Researcher: A histidine in a loop marks one edge of our site on a Lachnospiraceae glutaredoxin, beside a helix and a strand.

The target is: MRVTLIGSHLCPDTVAAMNRLLAEGAEIEYKDILSCHRDLREYLNLRDNSPVFDEVRGTDRLGVPCFITEDGTVTLDIADVLGHR

The starting antibody Fv is: VH: DVQLQESGPSLVKPSQTLSLTCSVTGDSIARTQWSWIRKFPGNRLEYMGFVMPGGIPLYNPSLKSRISITRDTSKNQYYLDLNSVTTEDTATYYCANLVKFYWGQGTLVTVSA VL: DIVLTQSPATLSVTPGNSVSLSCRASQSVSDVLHWYQQKSHESPRLLIKYASQLASGIPSRFSGSGSGTDFTLSINSVETEDFGMYFCQQQDGVSTTFGGGTKLEIK

The two are predicted to dock like this:
Amino acid sequence: MRVTLIGSHLCPDTVAAMNRLLAEGAEIEYKDILSCHRDLREYLNLRDNSPVFDEVRGTDRLGVPCFITEDGTVTLDIADVLGHR
Amino acid sequence: DVQLQESGPSLVKPSQTLSLTCSVTGDSIARTQWSWIRKFPGNRLEYMGFVMPGGIPLYNPSLKSRISITRDTSKNQYYLDLNSVTTEDTATYYCANLVKFYWGQGTLVTVSA
Amino acid sequence: DIVLTQSPATLSVTPGNSVSLSCRASQSVSDVLHWYQQKSHESPRLLIKYASQLASGIPSRFSGSGSGTDFTLSINSVETEDFGMYFCQQQDGVSTTFGGGTKLEIK
């Protein structure tokens, strides 16, 4: 399976999700919000506009790791990604 | 099949930099994580660090001032540099993928005057 | 830092008997704990991944159990090929650590 993983190398949950997905045989396109502005802008567009982030907006939570499945589904729950196998 | 092979000097003098190469065949290094682990005399294993997909390294804090892990995706190799070594750095060094569980054969590096 | 404490340090066993090796984590690692066997002059060989999943090609006499902080590797009817070092390893997040090992030796 192929998945886009958006997160931060300083976030333990991002690294754990990356390792679990790799262990399950996923092909990961990893985007790091602390490493370049392009990845940060892609994340901000999702956080600002996606209904998945409704409960994140207005809080001090970032909502990372964030997953985009191959069919374009945005989710914050790794179980949704592992279920699409 | 994926294979990992460590290469580099077997003897390094104190205060020098220990430099190792891991050559990977059977998989592209660009899209998964790659680690360095060492085993001291007395059978203690120490995780040294890894490089993420995309090339960002994460290091064991105990080594952070001395360690560098880099990669060259065109050669399908990744590297360990450990600066300012002492005899306490004598160990068998392994390259590994700790999510797919591939390990190299290990290479003994002795730090001795 | 998550410390993994393995016990006993050495376990002497007669082939044919069964044994259990303990790995205790200083804080929860959920199920992200792996077991390896390492014989002299060899690289580690994965036995059990994610606490209880038998690795490919590993005999069914090996099994793993536990979650959180307390983990056990069991070997039913130890064979002579099983003697060597056994390590647990955790990888919950950015933290990766190994246990101190248990030496399994012939009694």

Modeller: Every structure and outcome here is computed, with effects judged from a predicted interface rather than measured. Numbering runs sequentially along each chain, not by an antibody scheme. Binder residues carry VH or VL; bare ones, like that histidine, H9, are the target's. Each step builds on the parent, the best design so far.

Researcher: VH I56, in CDR-H2, packs against H9 and D32; VH K100, in CDR-H3, grazes L22; VL D31, in CDR-L1, forms a salt bridge with R20. Is VH I56V/K100V with VL D31P a predicted gain of binding?

Modeller: No, a predicted loss. The shorter valine keeps only H9, and the other two lose steady contact. VH Q33 gains a hydrogen bond to N19, but VH F50 and VH L58 lose their packing. No single change can be blamed.

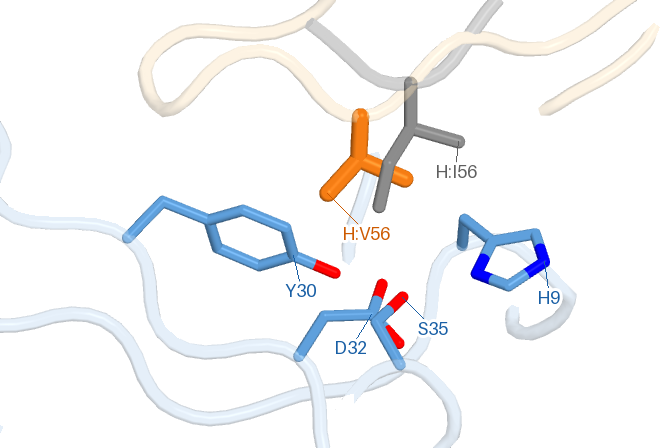
VH I56V near H9 and D32, with the old side chain gray, the new orange and target residues blue. In every panel, a dashed line is a polar contact in that particular model; the description keeps to bonds found in a majority of the models.

Researcher: VH Q33, in CDR-H1, brushes M18, N19 and L22 on the helix. Would I regret ordering VH Q33N?

Modeller: Probably; predicted binding worsens. Asparagine hydrogen-bonds to N19, but VH F50 leaves M18, which may outweigh the bond here.

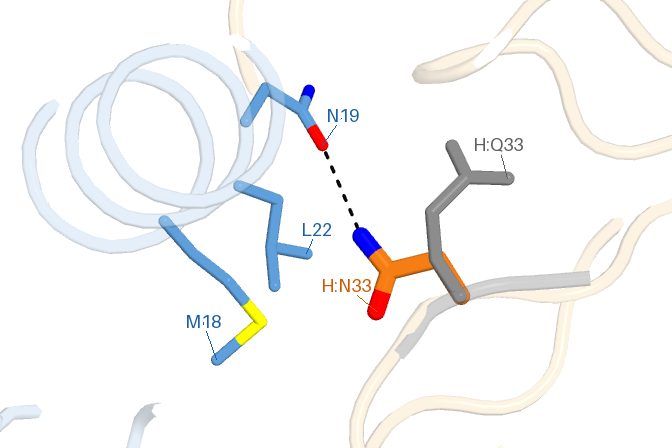
VH Q33N beside M18, N19 and L22.

Researcher: VH P53, in CDR-H2, rests on M18, VH I56 on H9 and D32, and VL G93, in CDR-L3, skims P12, V15, A16 and N19. Does VH P53A/I56K with VL G93K model as a better binder?

Modeller: No, a far poorer one, with no reliable placement. Two lysines may be hard to bury, though contacts can't confirm that.

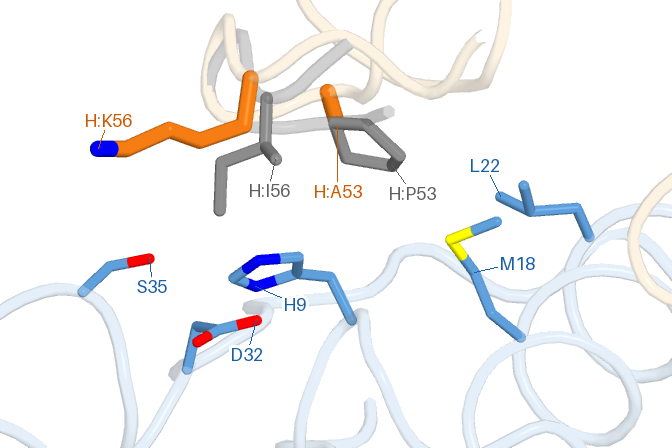
VH P53A/I56K overlaid on the parent's pose, near H9, M18 and D32.

Researcher: VH R31, in CDR-H1, grazes L22, I28 and E29; VL D31 pairs with R20; VL Y50, in CDR-L2, lies against R20 and A23. Could VH R31S with VL D31E/Y50F cost some grip?

Modeller: No, the predicted grip is about the same, and the parent stays. Serine brushes only L22, glutamate loses the salt bridge, and phenylalanine keeps both contacts, suggesting the hydroxyl is dispensable.

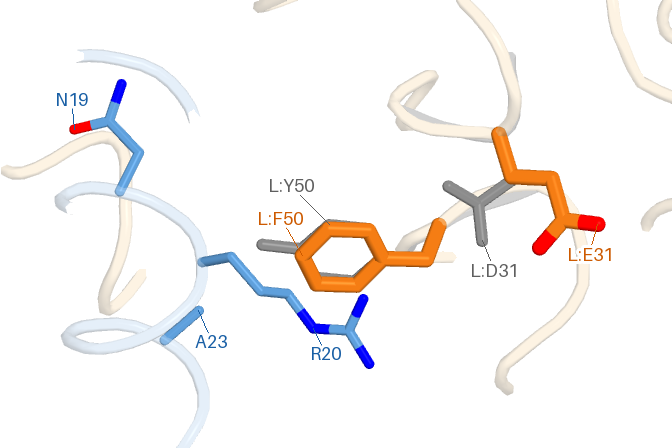
VL D31E/Y50F beside R20 and A23.

Researcher: In CDR-H2, VH M52 packs against H9, M18 and Y30, and VH L58 against H9. VL G93 skims the helix. Is VH M52W/L58Y with VL G93V predicted to bind more tightly?

Modeller: No, far less tightly, with no trustworthy pose. All three add bulk, so crowding is plausible; a rigid tryptophan cannot bend between neighbours as methionine does.

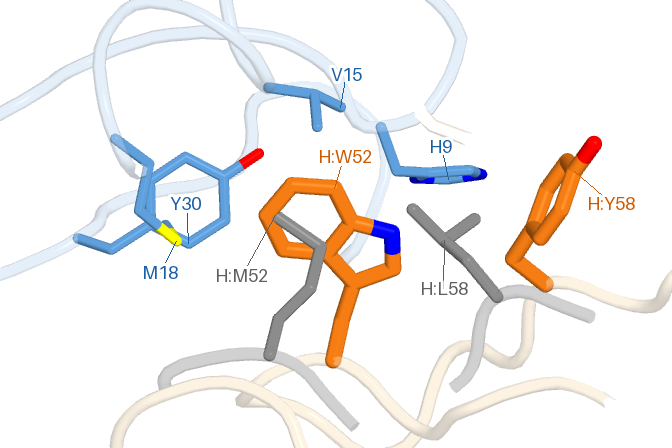
VH M52W/L58Y near H9, V15, M18 and Y30.

Researcher: VH R31 lightly touches L22, I28 and E29; VH F50, in CDR-H2, meets M18; VH L58 meets H9. Should VH R31W/F50Y/L58Q bind worse?

Modeller: Yes, far worse in the prediction, and its placement is uncertain. Adding polar groups at two hydrophobic contacts may hurt, but the tryptophan could too.

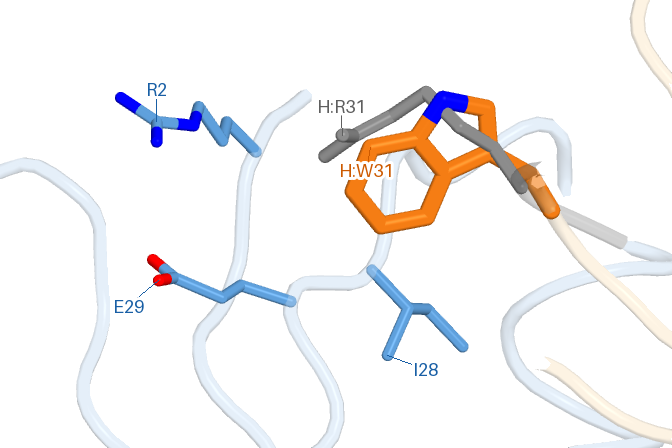
VH R31W overlaid on the parent's pose, near R2, I28 and E29.

Researcher: VH T32, in CDR-H1, contacts L22, VH P53 contacts M18, and VH L58 contacts H9. Does VH T32N/P53L/L58I count as a predicted gain?

Modeller: Yes, and it becomes the parent. Asparagine keeps L22 and isoleucine keeps H9, while leucine spans M18, L22, I28 and Y30. VH Q33 hydrogen-bonds to N19 and VH K100 to the L22 backbone, though VH F50 leaves M18. Filling the hydrophobic patch between helix and strand is a likely contributor, but the changes come together.

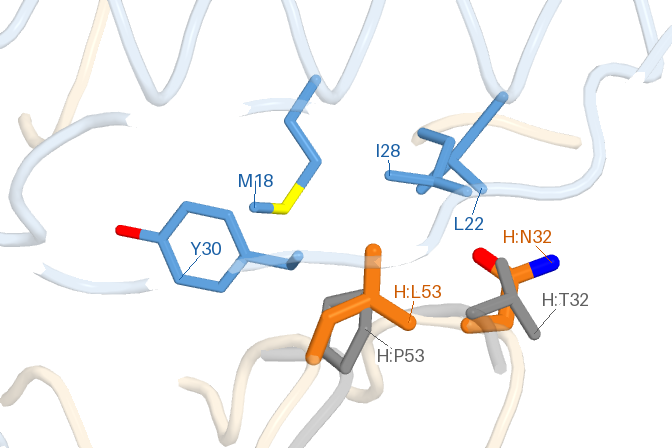
VH T32N/P53L beside M18, L22, I28 and Y30.

Researcher: VL G93 sits lightly over P12, V15, A16 and N19. Is VL G93L an order I'd regret?

Modeller: Probably; modelled binding drops, although leucine packs against A16. This close approach may need glycine's small size or flexibility, which would also fit the lysine and valine variants.

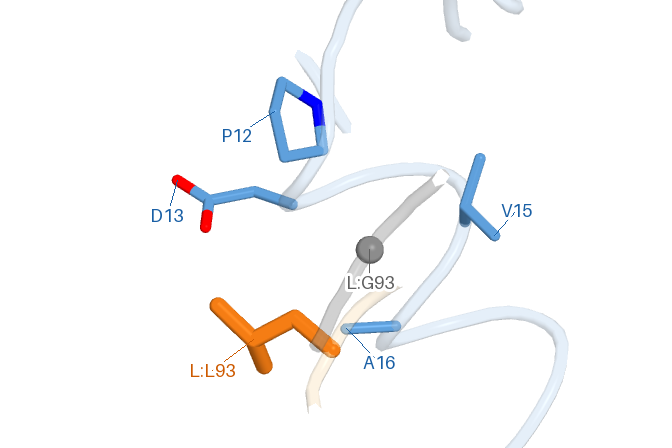
VL G93L near P12, V15 and A16.

Researcher: VL V94, in CDR-L3, rests against V15. Is VL V94D predicted to be the better binder?

Modeller: Yes, and it is the new parent. Aspartate contacts both P12 and V15. A helix's first turn often welcomes negative charge, which may explain this, although no specific polar bond appears.

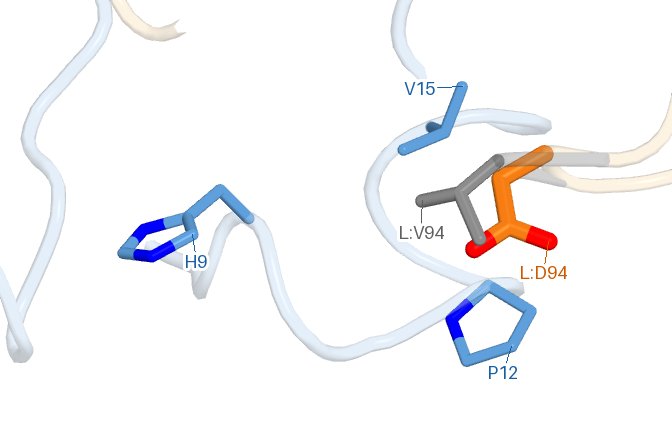
VL V94D beside H9, P12 and V15.

Researcher: VH I56 packs against H9 and D32, VH I58 just reaches H9, and VH K100 hydrogen-bonds to the L22 backbone. Could VH I56L/I58F/K100I loosen the grip?

Modeller: Yes, the predicted grip loosens. Phenylalanine packs against H9 and V15, but leucine loses D32 and isoleucine cannot make lysine's hydrogen bond. The losses may outweigh the ring's contacts.

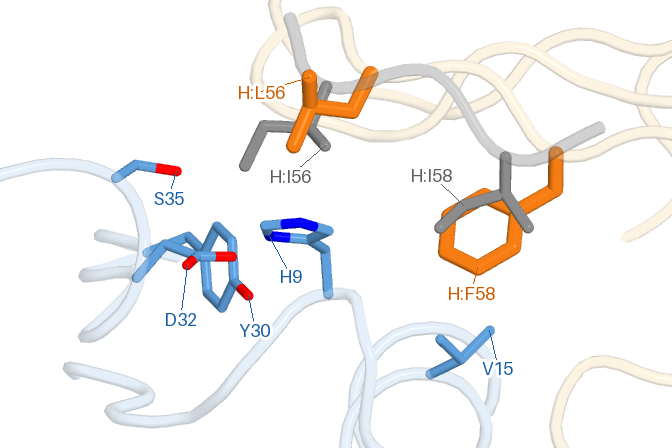
VH I56L/I58F near H9, V15 and D32.

Researcher: VH L53 covers M18, L22, I28 and Y30. Does VH L53D bind more tightly in the model?

Modeller: No, far less tightly, and no dependable pose emerges. This lone change probably forces a charge into a greasy patch, shedding its water with no partner to compensate.

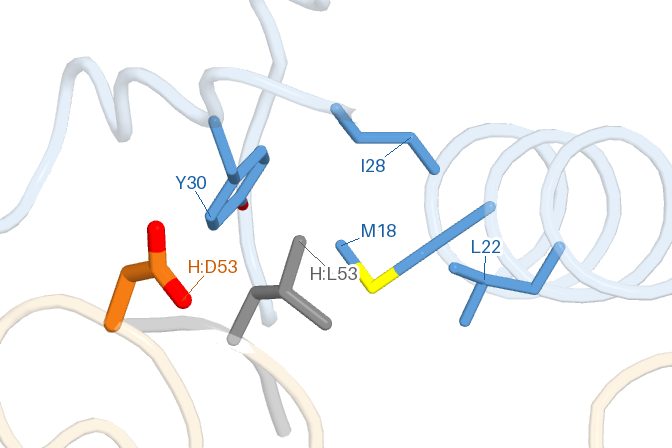
VH L53D beside M18, L22, I28 and Y30.

Researcher: VL D31 forms its salt bridge with R20. Should VL D31N bind worse?

Modeller: No, it is predicted to be about level, so the parent stands. Neutral asparagine makes no lasting contact. As the glutamate variant hints, this bridge seems worth little, perhaps because water competes for it.

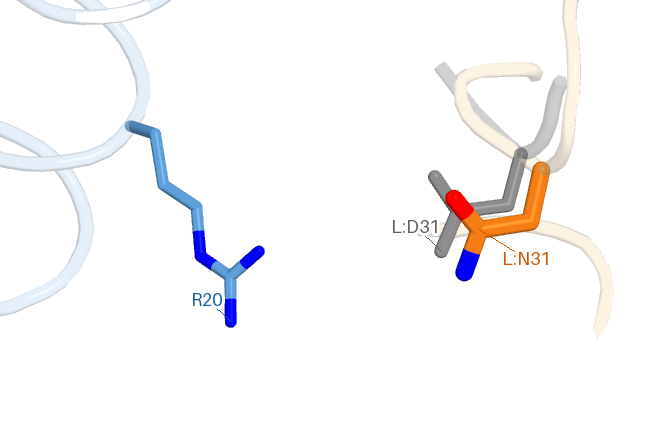
VL D31N near R20.

Researcher: VH Q33 hydrogen-bonds to N19. In CDR-L3, VL Q91 brushes N19 and VL G93 skims the helix. Is VH Q33Y with VL Q91Y/G93V a predicted gain?

Modeller: No, a large predicted loss, without a reliable pose. Three bigger side chains converge around N19, probably overfilling the space.

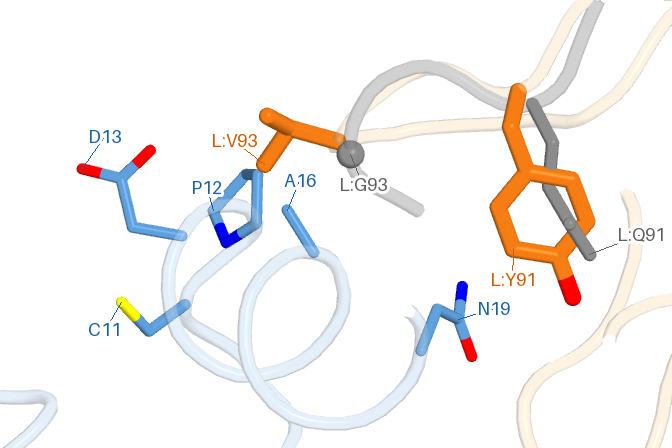
VL Q91Y/G93V overlaid on the parent's pose, near P12, A16 and N19.

Researcher: VH I58 grazes H9, VH K100 bonds to the L22 backbone, and VL S30, in CDR-L1, has no regular contact. Would I regret VH I58Y/K100L with VL S30G?

Modeller: Probably; predicted binding weakens. Tyrosine and glycine make no steady contact, and leucine only brushes L22 and A23. The lost hydrogen bond may matter, despite a new salt bridge from VH R31 to E27.

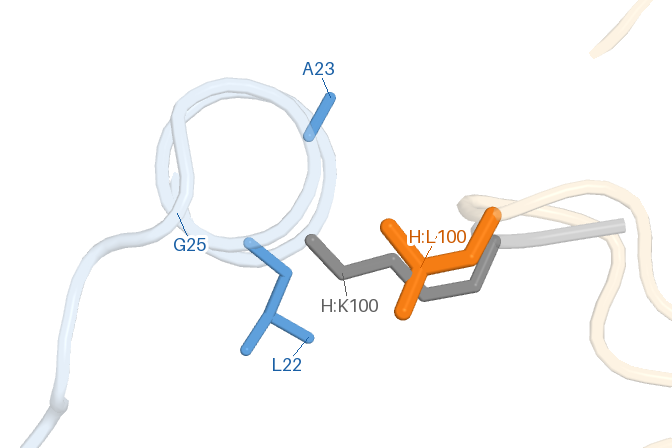
VH K100L beside L22, A23 and G25.

Researcher: VH N32 brushes L22, VH I56 lies against H9 and D32, and VL D31 pairs with R20. Is VH N32G/I56P with VL D31E better than the parent?

Modeller: No, it models as far poorer, with no convincing placement. Glycine loosens a backbone and proline constrains it, so either might reshape its loop.

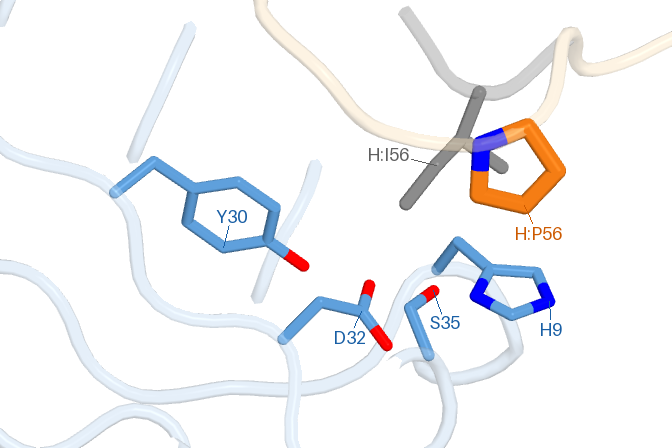
VH I56P overlaid on the parent's pose, near H9 and D32.

Researcher: VH L53 covers M18, L22, I28 and Y30; VH I56 meets H9 and D32; VL D94 meets P12 and V15. Could VH L53I/I56L with VL D94K cost grip?

Modeller: Yes, the modelled grip loosens. Leucine keeps both contacts, but isoleucine loses Y30 and lysine loses V15. Earlier branching in the patch or reversed charge at the helix start could be responsible.

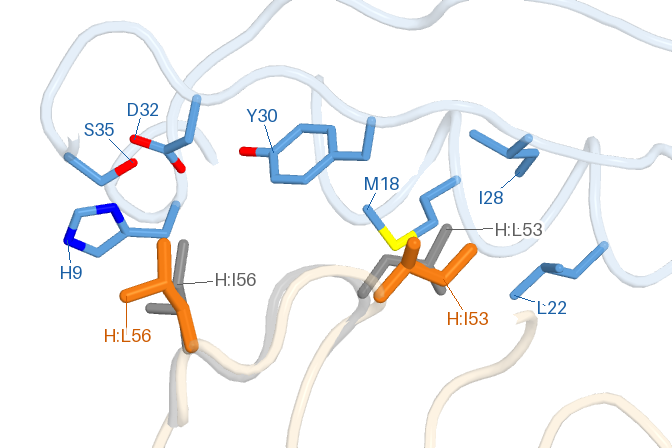
VH L53I/I56L near H9, M18, Y30 and D32.

Researcher: VH Q33 hydrogen-bonds to N19, while VH L98, in CDR-H3, and VL A55, in CDR-L2, have no steady target contact. Is VH Q33N/L98T with VL A55V predicted to bind more tightly?

Modeller: Yes, and it becomes the parent. Asparagine keeps the N19 bond, the other two stay off the target, and VH F50 now packs against V15. VH Q33N alone hurts the starting design, so context seems to matter; the contacts don't settle which change helps.

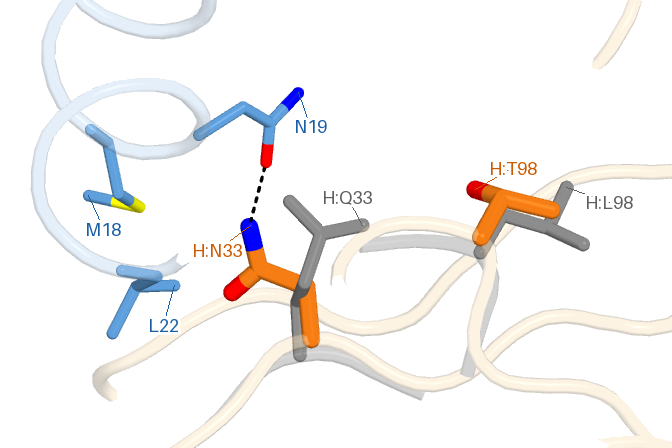
VH Q33N/L98T with M18, N19 and L22.

Researcher: VH I58 now packs against H9, VH K100 skims L22, A23 and G25, and VL D94 contacts P12 and V15. Should VH I58F/K100L with VL D94T bind worse?

Modeller: Yes, it is predicted to, so the parent stays. Phenylalanine only grazes H9, leucine brushes L22 and A23, and threonine loses P12. VH N32 packs against L22, but VH F50 leaves V15. Thinner packing around H9 and the helix start may be the cost.

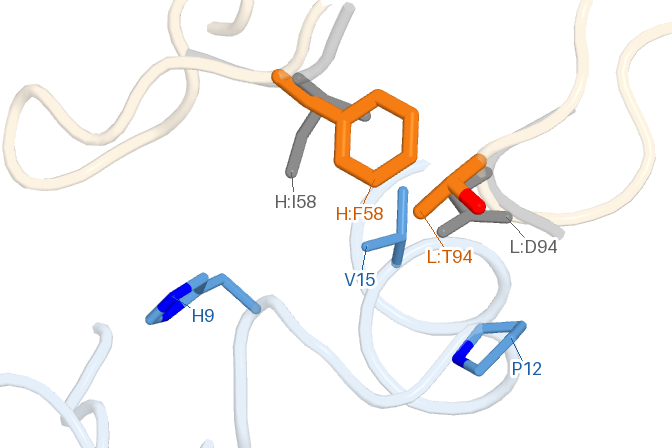
VH I58F and VL D94T near H9, P12 and V15.

Researcher: Which design comes out best overall?

Modeller: The one carrying VH T32N/Q33N/P53L/L58I/L98T and VL A55V/V94D. Its interface is confidently modelled, and its predicted binding is far better than the start's.

Its sequence is: VH: DVQLQESGPSLVKPSQTLSLTCSVTGDSIARNNWSWIRKFPGNRLEYMGFVMLGGIPIYNPSLKSRISITRDTSKNQYYLDLNSVTTEDTATYYCANTVKFYWGQGTLVTVSA VL: DIVLTQSPATLSVTPGNSVSLSCRASQSVSDVLHWYQQKSHESPRLLIKYASQLVSGIPSRFSGSGSGTDFTLSINSVETEDFGMYFCQQQDGDSTTFGGGTKLEIK

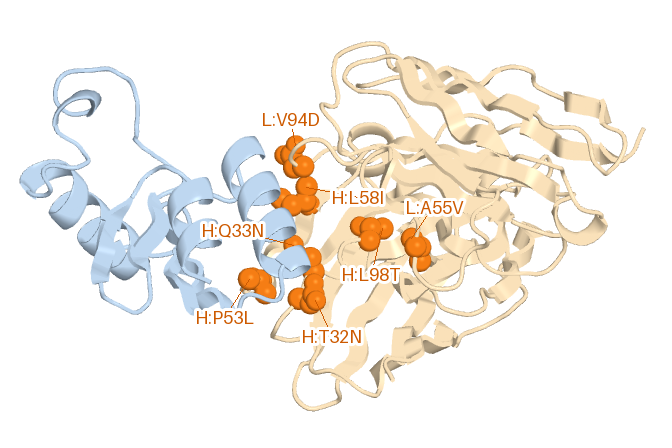
The final complex, with the target pale blue, the binder pale orange and side chains differing from the start as orange spheres.

Researcher: What does this target want from a binder?

Modeller: The predictions favor a mostly aliphatic CDR-H2: VH L53 on M18, I28 and Y30, flexible VH M52 between H9, M18 and Y30, and VH I56 and VH I58 against H9. Along the helix, they favor VH F50 on V15, VH V99 on N19, L22 and A23, a small acid at VL 94 by P12, and an amide at VH 33 bonding to N19, its best length depending on context. The R20 salt bridge looks optional.

They disfavor charge at VH 53 and added bulk at VL G93. Aromatics at VH 58, replacements for VH I56 and hydrophobic replacements for VH K100 also fare poorly, though only in combinations, so those cautions are less certain.